Our target was a phage envelope protein from Legionella, and I'll call the 64-residue minibinder we started from the first parent sequence.

Target, phage envelope protein: MQNTPSNIAIKIKDLCVARAKSPGDFTEFTNQLMALGVIRQTYDVLEDSLYFYSKDTMLYRLALSETTNKANQTKFIFGDSLDEARVKNAIENLDTKKLSVFEFHRELAQAGIVYVSVFLNMKTIYYFGQDGKYFLEKY

Starting binder: MRRWLQIRWLYLLIKFLMIENGATEEEVDDAAEEFEEAEMEAEEDLSDEEVRRLVERILERLRR

The two are predicted to dock like this:
């Protein structure tokens, strides 16, 4: 029993800590995640949490707003339906330094986005809306 | 690489690093804001070395 899910979780955690201290680029990070068996990574906008999945397992969860995550307080008001144009505008504004990352996540929430999911093998980002709609982009 | 992907990920990982080092929620928010201010004030992307020095400074302050 060489690589249990709990052992992989430790490696994901150690990778995240290492990259916070010595970042490199996003592609390098995703390649390292794939080497650990991660196929999908989801950011939950309401929870302010990252989830790392293999095919059959949720390998690791990063809670970013509460240490225990027992009282996750909403920081944002969420729109009822996906506003694709607003999401695309927010992406451009983050890219050109017109928004902070905090403001970007607020814009996603107001545009109705609940999950941002990266499908690593497909190099595709999905933006899932409160109303069940979505759009995707390749990277 | 799309710039926003890189900046967003660094922001999230810095928050995680602070939490792993026992920071309060306010300290996490302050560190994230400090990163964002430095990144937004730079004319170009922060280099890896600039990010490393920023993170070291933030951690040093937390440990005091």
């Amino acid at each position: 029993m060489q690589n249990t899910p709990s052992n992989i979780a430790i490696k994901i955690k150690d990778l995240c800590v290492a990259r916070a201290k010595s970042p490199g680029d996003f592609t390098e990070f995703t390649n390292q995640l794939m080497a650990l068996g991660v196929i999908r990574q989801t950011y939950d906008v309401l929870e302010d949490s990252l989830y790392f999945y293999s095919k059959d397992t949720m390998l690791y969860r990063l809670a970013l707003s509460e240490t225990t995550n027992k009282a996750n307080q909403t920081k944002f008001i969420f729109g009822d339906s996906l506003d694709e144009a607003r999401v695309k505008n927010a992406i451009e504004n983050l890219d050109t330094k017109k928004l902070s990352v905090f403001e970007f996540h607020r814009e996603l929430a107001q545009a109705g986005i609940v999950y941002v999911s990266v499908f690593l093998n497909m190099k595709t980002i999905y933006y899932f809306g409160q109303d069940g709609k979505y759009f995707l982009e390749k990277y | 690489m799309r710039r926003w992907l890189q900046i967003r990920w660094l922001y999230l990982l810095i928050k995680f690093l602070m939490i792993e080092n026992g920071a309060t929620e306010e300290e996490v928010d302050d560190a994230a804001e400090e990163f964002e201010e430095a990144e937004m004030e730079a004319e170009e992307d922060l280099s890896d070395e600039e990010v490393r020095r920023l993170v070291e400074r933030i951690l040093e302050r937390l440990r005091r």

Everything I'll report, structures and outcomes alike, is a prediction model's view of the interface; nothing here was measured in a lab.

The first round carried three changes: M1->F in the leading loop, and R8->Y and L17->Y in helix 1. Introducing them into the binder was predicted to lower its affinity for the target by a large margin, so the parent sequence stayed. Binder R8 had lain against target V101 and F104 and hydrogen-bonded to H105. Y8 kept the first two and reached Y43, but lost that bond. F1 still touched target F26, and Y17 still touched A20 and K21, adding V17. Those contacts don't account for so large a drop, and the three changes weren't separated.

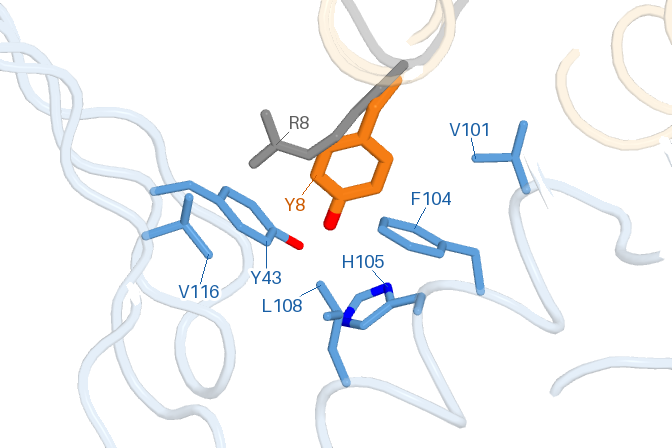
Close-up of R8->Y, with the old side chain in gray, the new one in orange and target residues including Y43, V101, F104 and H105 in blue. Throughout, dashed lines are the polar contacts of just the one model drawn; the text follows the consensus of the predictions, so the two can differ.

Next came R2->D, in the loop, with L13->I, in helix 1. The predicted affinity conferred by this pair trailed that of the parent sequence, which we kept. Binder R2 had formed a salt bridge with target E137; D2 carried the same charge as E137, so mild repulsion is a plausible reason. L13 had sat against target C16, R19 and A20, and I13 no longer reached C16. Either change could have contributed.

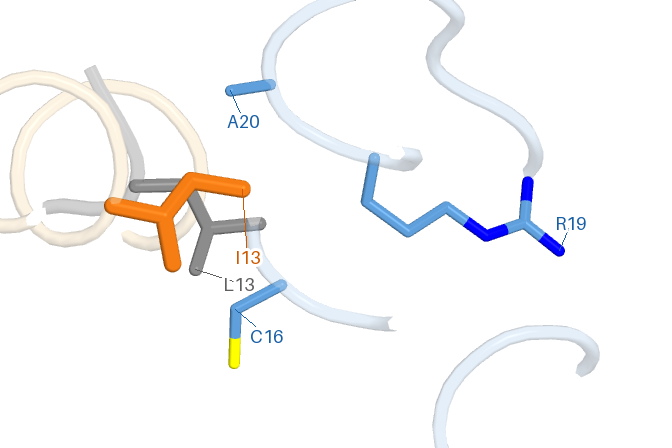
Close-up of L13->I beside target residues C16, R19 and A20.

The following round paired L5->Y in helix 1 with E39->D in helix 2. Following these changes, the binder–target complex showed unchanged binding, as predicted, and neither was carried forward. Y5 touched the same target residues as L5 had: F26, I125 and Y139. At position 39, the salt bridge to target K97 was gone, but the hydrogen bond from the binder's own backbone to K97 remained. The larger aromatic ring was apparently accommodated at position 5.

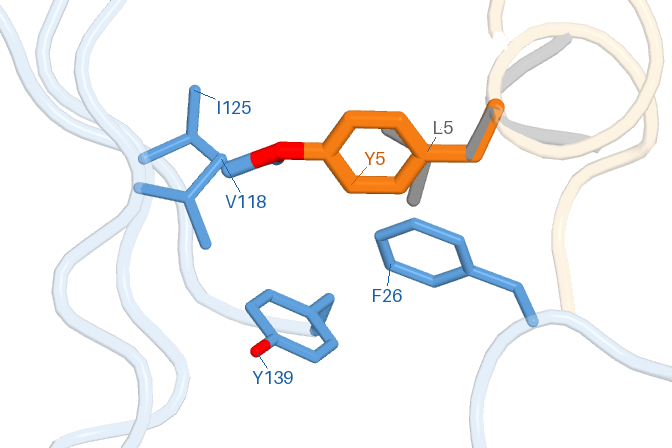
Close-up of L5->Y beside target residues F26, V118, I125 and Y139.

Then W4->F in helix 1, D29->S in helix 2 and E44->V in the loop after it. Introducing the three was predicted to keep the binder's affinity for the target about the same, and the parent sequence stayed. F4 held on to target I91, L94, D95 and I125 but let go of F104 and Y127, as a smaller ring might. S29 lost a salt bridge to target K75. V44 still bonded to K97, since that hydrogen bond comes from the binder's backbone.

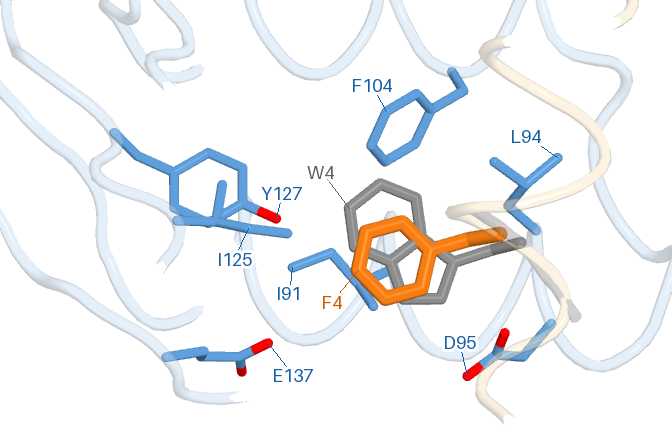
Close-up of W4->F beside target residues including I91, L94, F104, I125 and Y127.

The next round combined Y11->F in helix 1 with E25->Q and M40->S in helix 2. The affinity conferred by these changes was predicted to trail that of the parent sequence, so none was kept. F11 still touched target V101 and added F102. Q25 gained contacts with S65 and E66, including hydrogen bonds, where E25 had only placed like charge near E66. M40, though, had covered target L99 and S100, and the small, polar S40 did not. That lost cover may be the reason, but the round can't prove it.

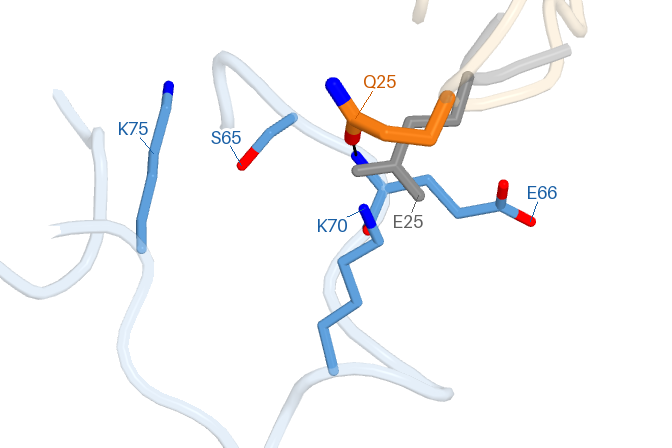
Close-up of E25->Q beside target residues S65, E66, K70 and K75.

Now R8->Q, back in helix 1, with D48->N, in helix 3. Following this pair, the complex showed improved predicted binding, and both changes entered the parent sequence. Q8 gave up target V101 and F104 but kept a hydrogen bond to H105, now without a positive charge, and binder Y11 also came to touch H105. N48 lost D48's hydrogen bond to the backbone of G24, yet still lay against P23 and G24. Losing two charges may have helped, but which change mattered more is unknown.

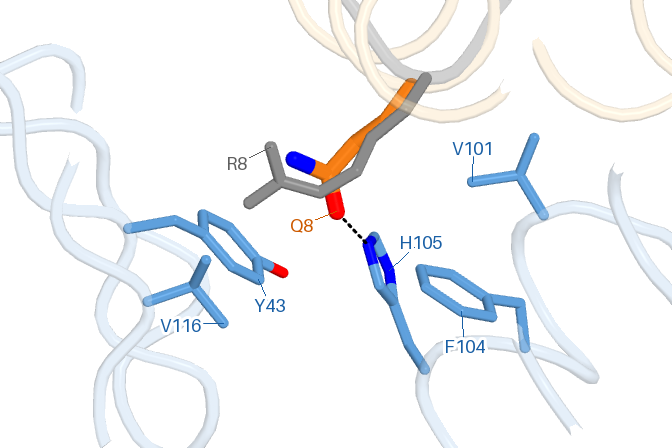
Close-up of R8->Q beside target residues Y43, V101, F104, H105 and V116.

On that new parent sequence we tried F16->Y and I19->F in helix 1, and E36->F in helix 2. Introducing them was predicted to lower the affinity greatly; the parent stayed. F16 had filled a patch of target K13, C16, V17 and L62. Y16 lost C16 and V17, though it gained a hydrogen bond to Y60. F19 kept L64 and added E66. F36 still touched S100, but could no longer make E36's side-chain hydrogen bonds to S100 and to the backbone of V101 and F102. Those losses are a likely part of the story.

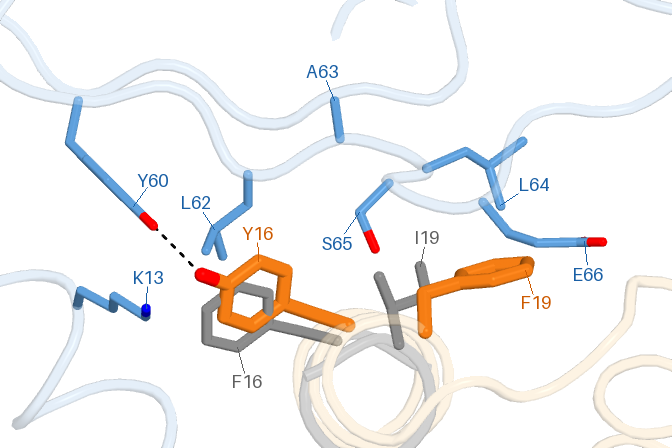
Close-up of F16->Y and I19->F beside target residues including K13, Y60, L62, L64 and E66.

Helix 2 was next, with E39->W and M40->F. The affinity conferred by the pair was predicted to trail that of the parent sequence, which we kept. W39 lay against target K97 and retained the backbone hydrogen bond, but lost the salt bridge. F40 kept L99 and S100 and added K97. Nearby, binder E36 lost its hydrogen bonds to S100 and to the backbone of F102. Perhaps the two bulky rings crowded this stretch.

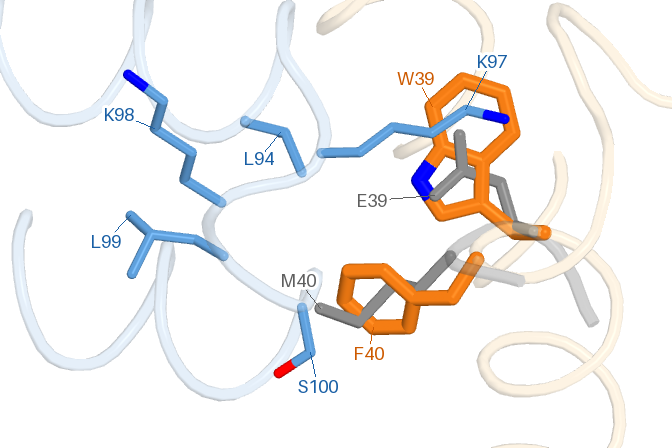
Close-up of E39->W and M40->F beside target residues L94, K97, K98, L99 and S100.

The next round was M1->T, in the loop, with L5->I, in helix 1. Following these changes, the complex showed unchanged predicted binding, and the parent sequence remained. M1 had touched target F26 and Y139; T1 held nothing steadily. I5 kept F26 and I125 and picked up Y139. One greasy side chain had replaced another at position 5, which may have balanced the loss at the chain's start.

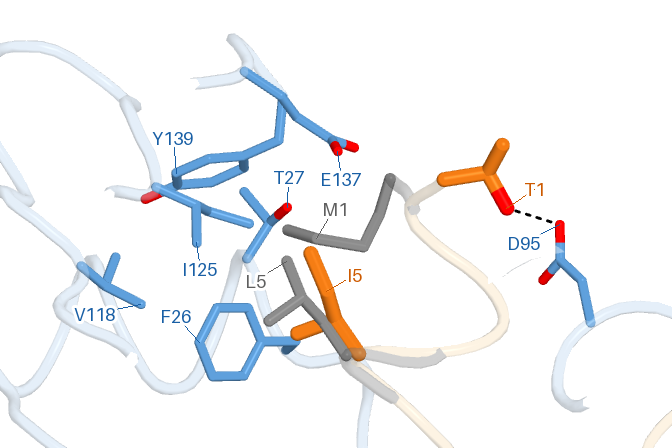
Close-up of M1->T and L5->I beside target residues including F26, I125, E137 and Y139.

Position 16 came round again as F16->L, with E25->D and E36->K in helix 2. Introducing these was predicted to lower the affinity greatly, so the parent stayed. L16 reached only target V17 and L62, losing K13 and C16. D25 touched T67. K36 made a new salt bridge with target E103, but lost E36's hydrogen bonds to S100 and the neighboring backbone. The smaller, non-aromatic side chain probably filled the patch around C16 less well.

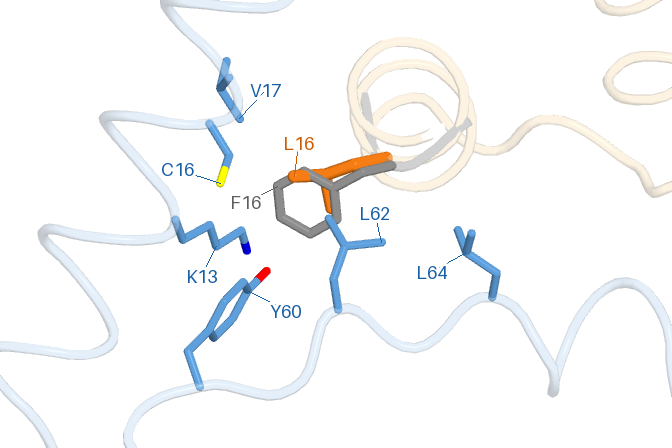
Close-up of F16->L beside target residues including K13, C16, V17 and L62.

We then tried I7->L and F16->V, both in helix 1, with E39->S in helix 2. The affinity conferred by the three was predicted to trail far behind that of the parent sequence, and none was kept. V16, smaller still, touched only target L62 and A63. S39 lost both the salt bridge and the backbone hydrogen bond to K97. L7 made a firmer contact with V101. The lost bulk at 16 is a reasonable suspect, alongside the losses at 39.

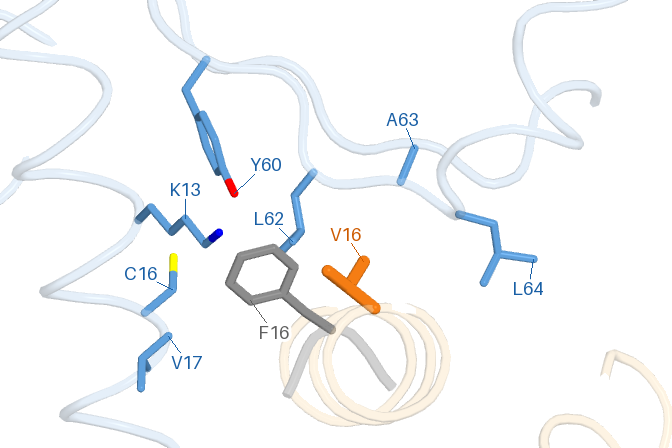
Close-up of F16->V beside target residues including K13, C16, V17, L62 and A63.

Another trio followed: I7->V in helix 1, E25->D in helix 2 and N48->A in helix 3. Following these changes, the complex showed impaired predicted binding, and the parent sequence stayed. V7 was only marginally in contact with target V101. D25 hydrogen-bonded to the backbone of E66 and T67, but also brought its negative charge close to E66. A48 kept P23 and lost G24. That like charge may have offset the gains at 25, though the contacts don't settle it.

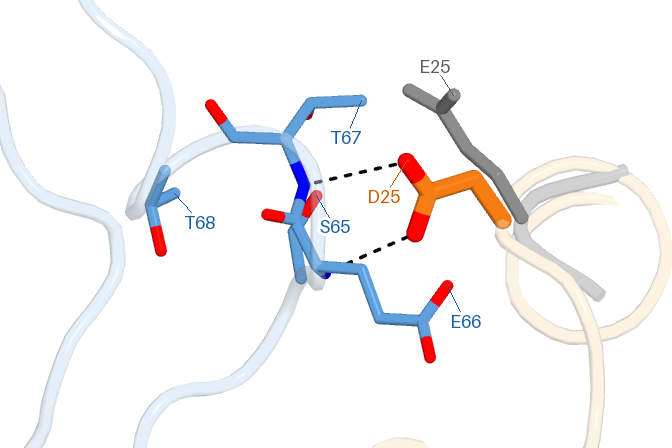
Close-up of E25->D beside target residues S65, E66, T67 and T68.

M1->F, in the loop, returned with E25->S, in helix 2. Introducing this pair was predicted to keep the affinity about the same, and neither change was carried forward. F1 still touched target F26 but not Y139, which binder L5 picked up instead. S25 had only a marginal contact with E66, much as E25 had with T67. Little was lost at either place, which fits the result.

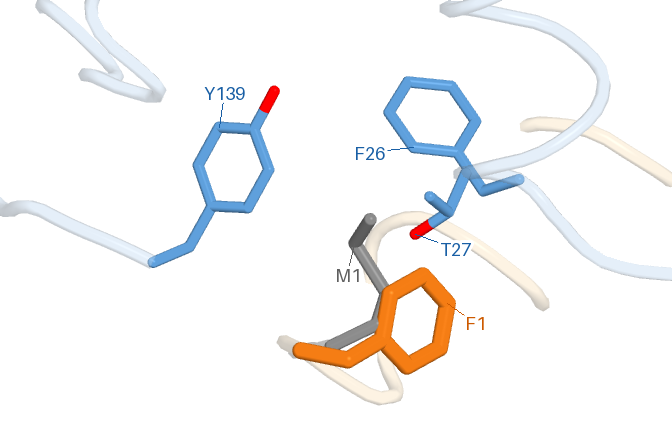
Close-up of M1->F beside target residues F26, T27 and Y139.

Then Q8->L in helix 1, E36->D in helix 2 and E43->P in the loop. The affinity conferred by the three was predicted to equal that of the parent sequence, which we kept. L8 swapped the hydrogen bond to target H105 for contact with Y43. D36 still hydrogen-bonded to the backbone of V101 and F102, and P43 stayed at the edge near K97. Aspartate's retained acid group may explain why position 36 took this change quietly.

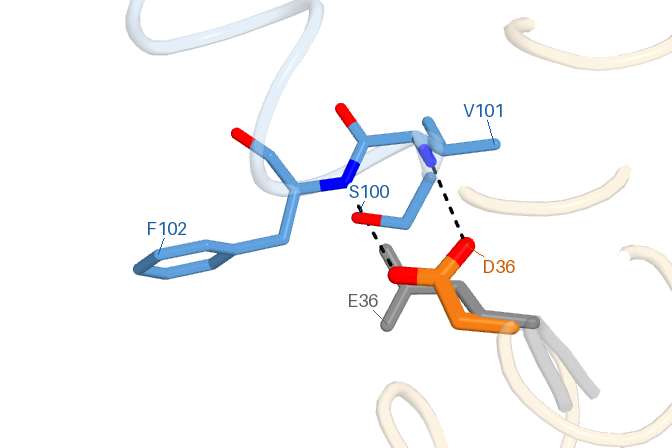
Close-up of E36->D beside target residues S100, V101 and F102.

L13->I came back, now with E44->S in the loop and V55->I in helix 3. Following these changes, the complex showed strongly impaired predicted binding, and the parent stayed. I13 kept target C16 and A20 but lost R19. S44 kept its backbone hydrogen bond to K97, and I55 was as marginal near A20 and K21 as V55 had been. The branched isoleucine may have fitted less well than leucine, but the contacts shown don't explain so large a fall.

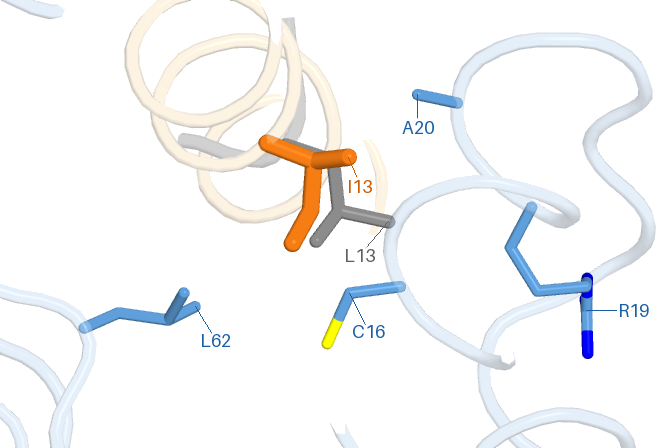
Close-up of L13->I beside target residues C16, R19, A20 and L62.

The next round held R2->P in the loop, E36->D in helix 2 and R52->E in helix 3. Introducing them was predicted to raise the affinity, and all three joined the parent sequence. P2 gave up the salt bridge to target E137 but kept Y139. D36 again bonded to the backbone of V101 and F102. E52 gained a hydrogen bond to S22, where R52 had only brushed K21. Putting a negative rather than a positive charge near that lysine may have helped; the round doesn't isolate it.

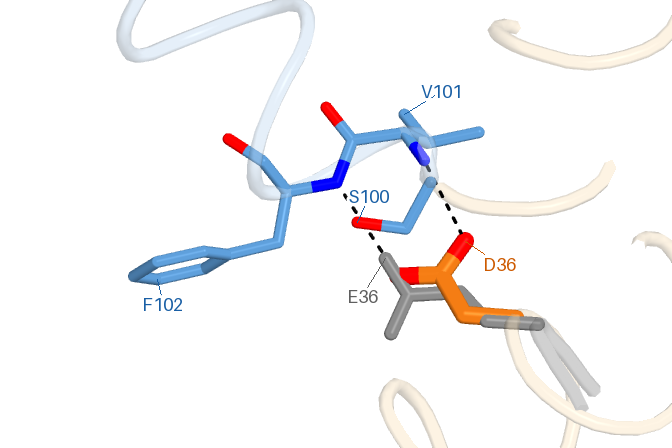
Close-up of E36->D beside target residues S100, V101 and F102.

After that came L17->S in helix 1 with E44->Y in the loop. The affinity conferred by the pair was predicted to trail far behind that of the parent sequence, so both were dropped. L17 had covered target A20 and K21; S17 hardly met them. Y44 lost the backbone hydrogen bond to K97, and binder L10 and L13 both lost F26. A small polar residue in place of a greasy one is a likely contributor.

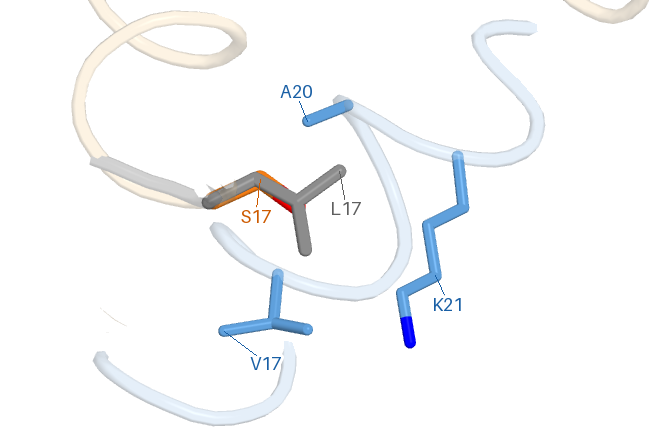
Close-up of L17->S beside target residues V17, A20 and K21.

That was the last round. The best design was therefore the parent sequence carrying R2->P, R8->Q, E36->D, D48->N and R52->E, with predicted binding far better than the start.

Final binder: MPRWLQIQWLYLLIKFLMIENGATEEEVDDAAEEFDEAEMEAEEDLSNEEVERLVERILERLRR

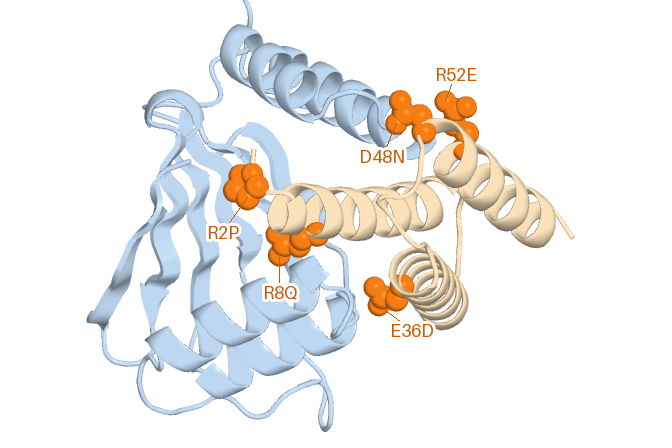
The whole final complex, with the target in pale blue, the binder in pale orange and the side chains that differ from the start as orange spheres.

So what did this target want? The predictions favored a greasy face on helix 1. F16 sat against target K13, C16, V17, Y60 and L62, and every round that replaced it, with Y, L or V, fell far behind. L13 and L17 lay beside C16, A20 and K21; I at 13, and Y or S at 17, appeared only in losing rounds. All of those rounds held other changes, so this is a pattern, not proof. W4 and L5 looked more forgiving, since F at 4 and Y or I at 5 came through level.

On helix 2, the predictions favored a short acid at 36, to bond with the backbone of target V101 and F102, and advised against F or K there. They favored methionine at 40, over L99 and S100, and an acid at 39, near K97. At the edges, the gains came with P2, Q8, N48 and E52, though always in company. The things to avoid were shrinking F16, putting a polar residue at 17, and placing negative charge near target E137 or E66.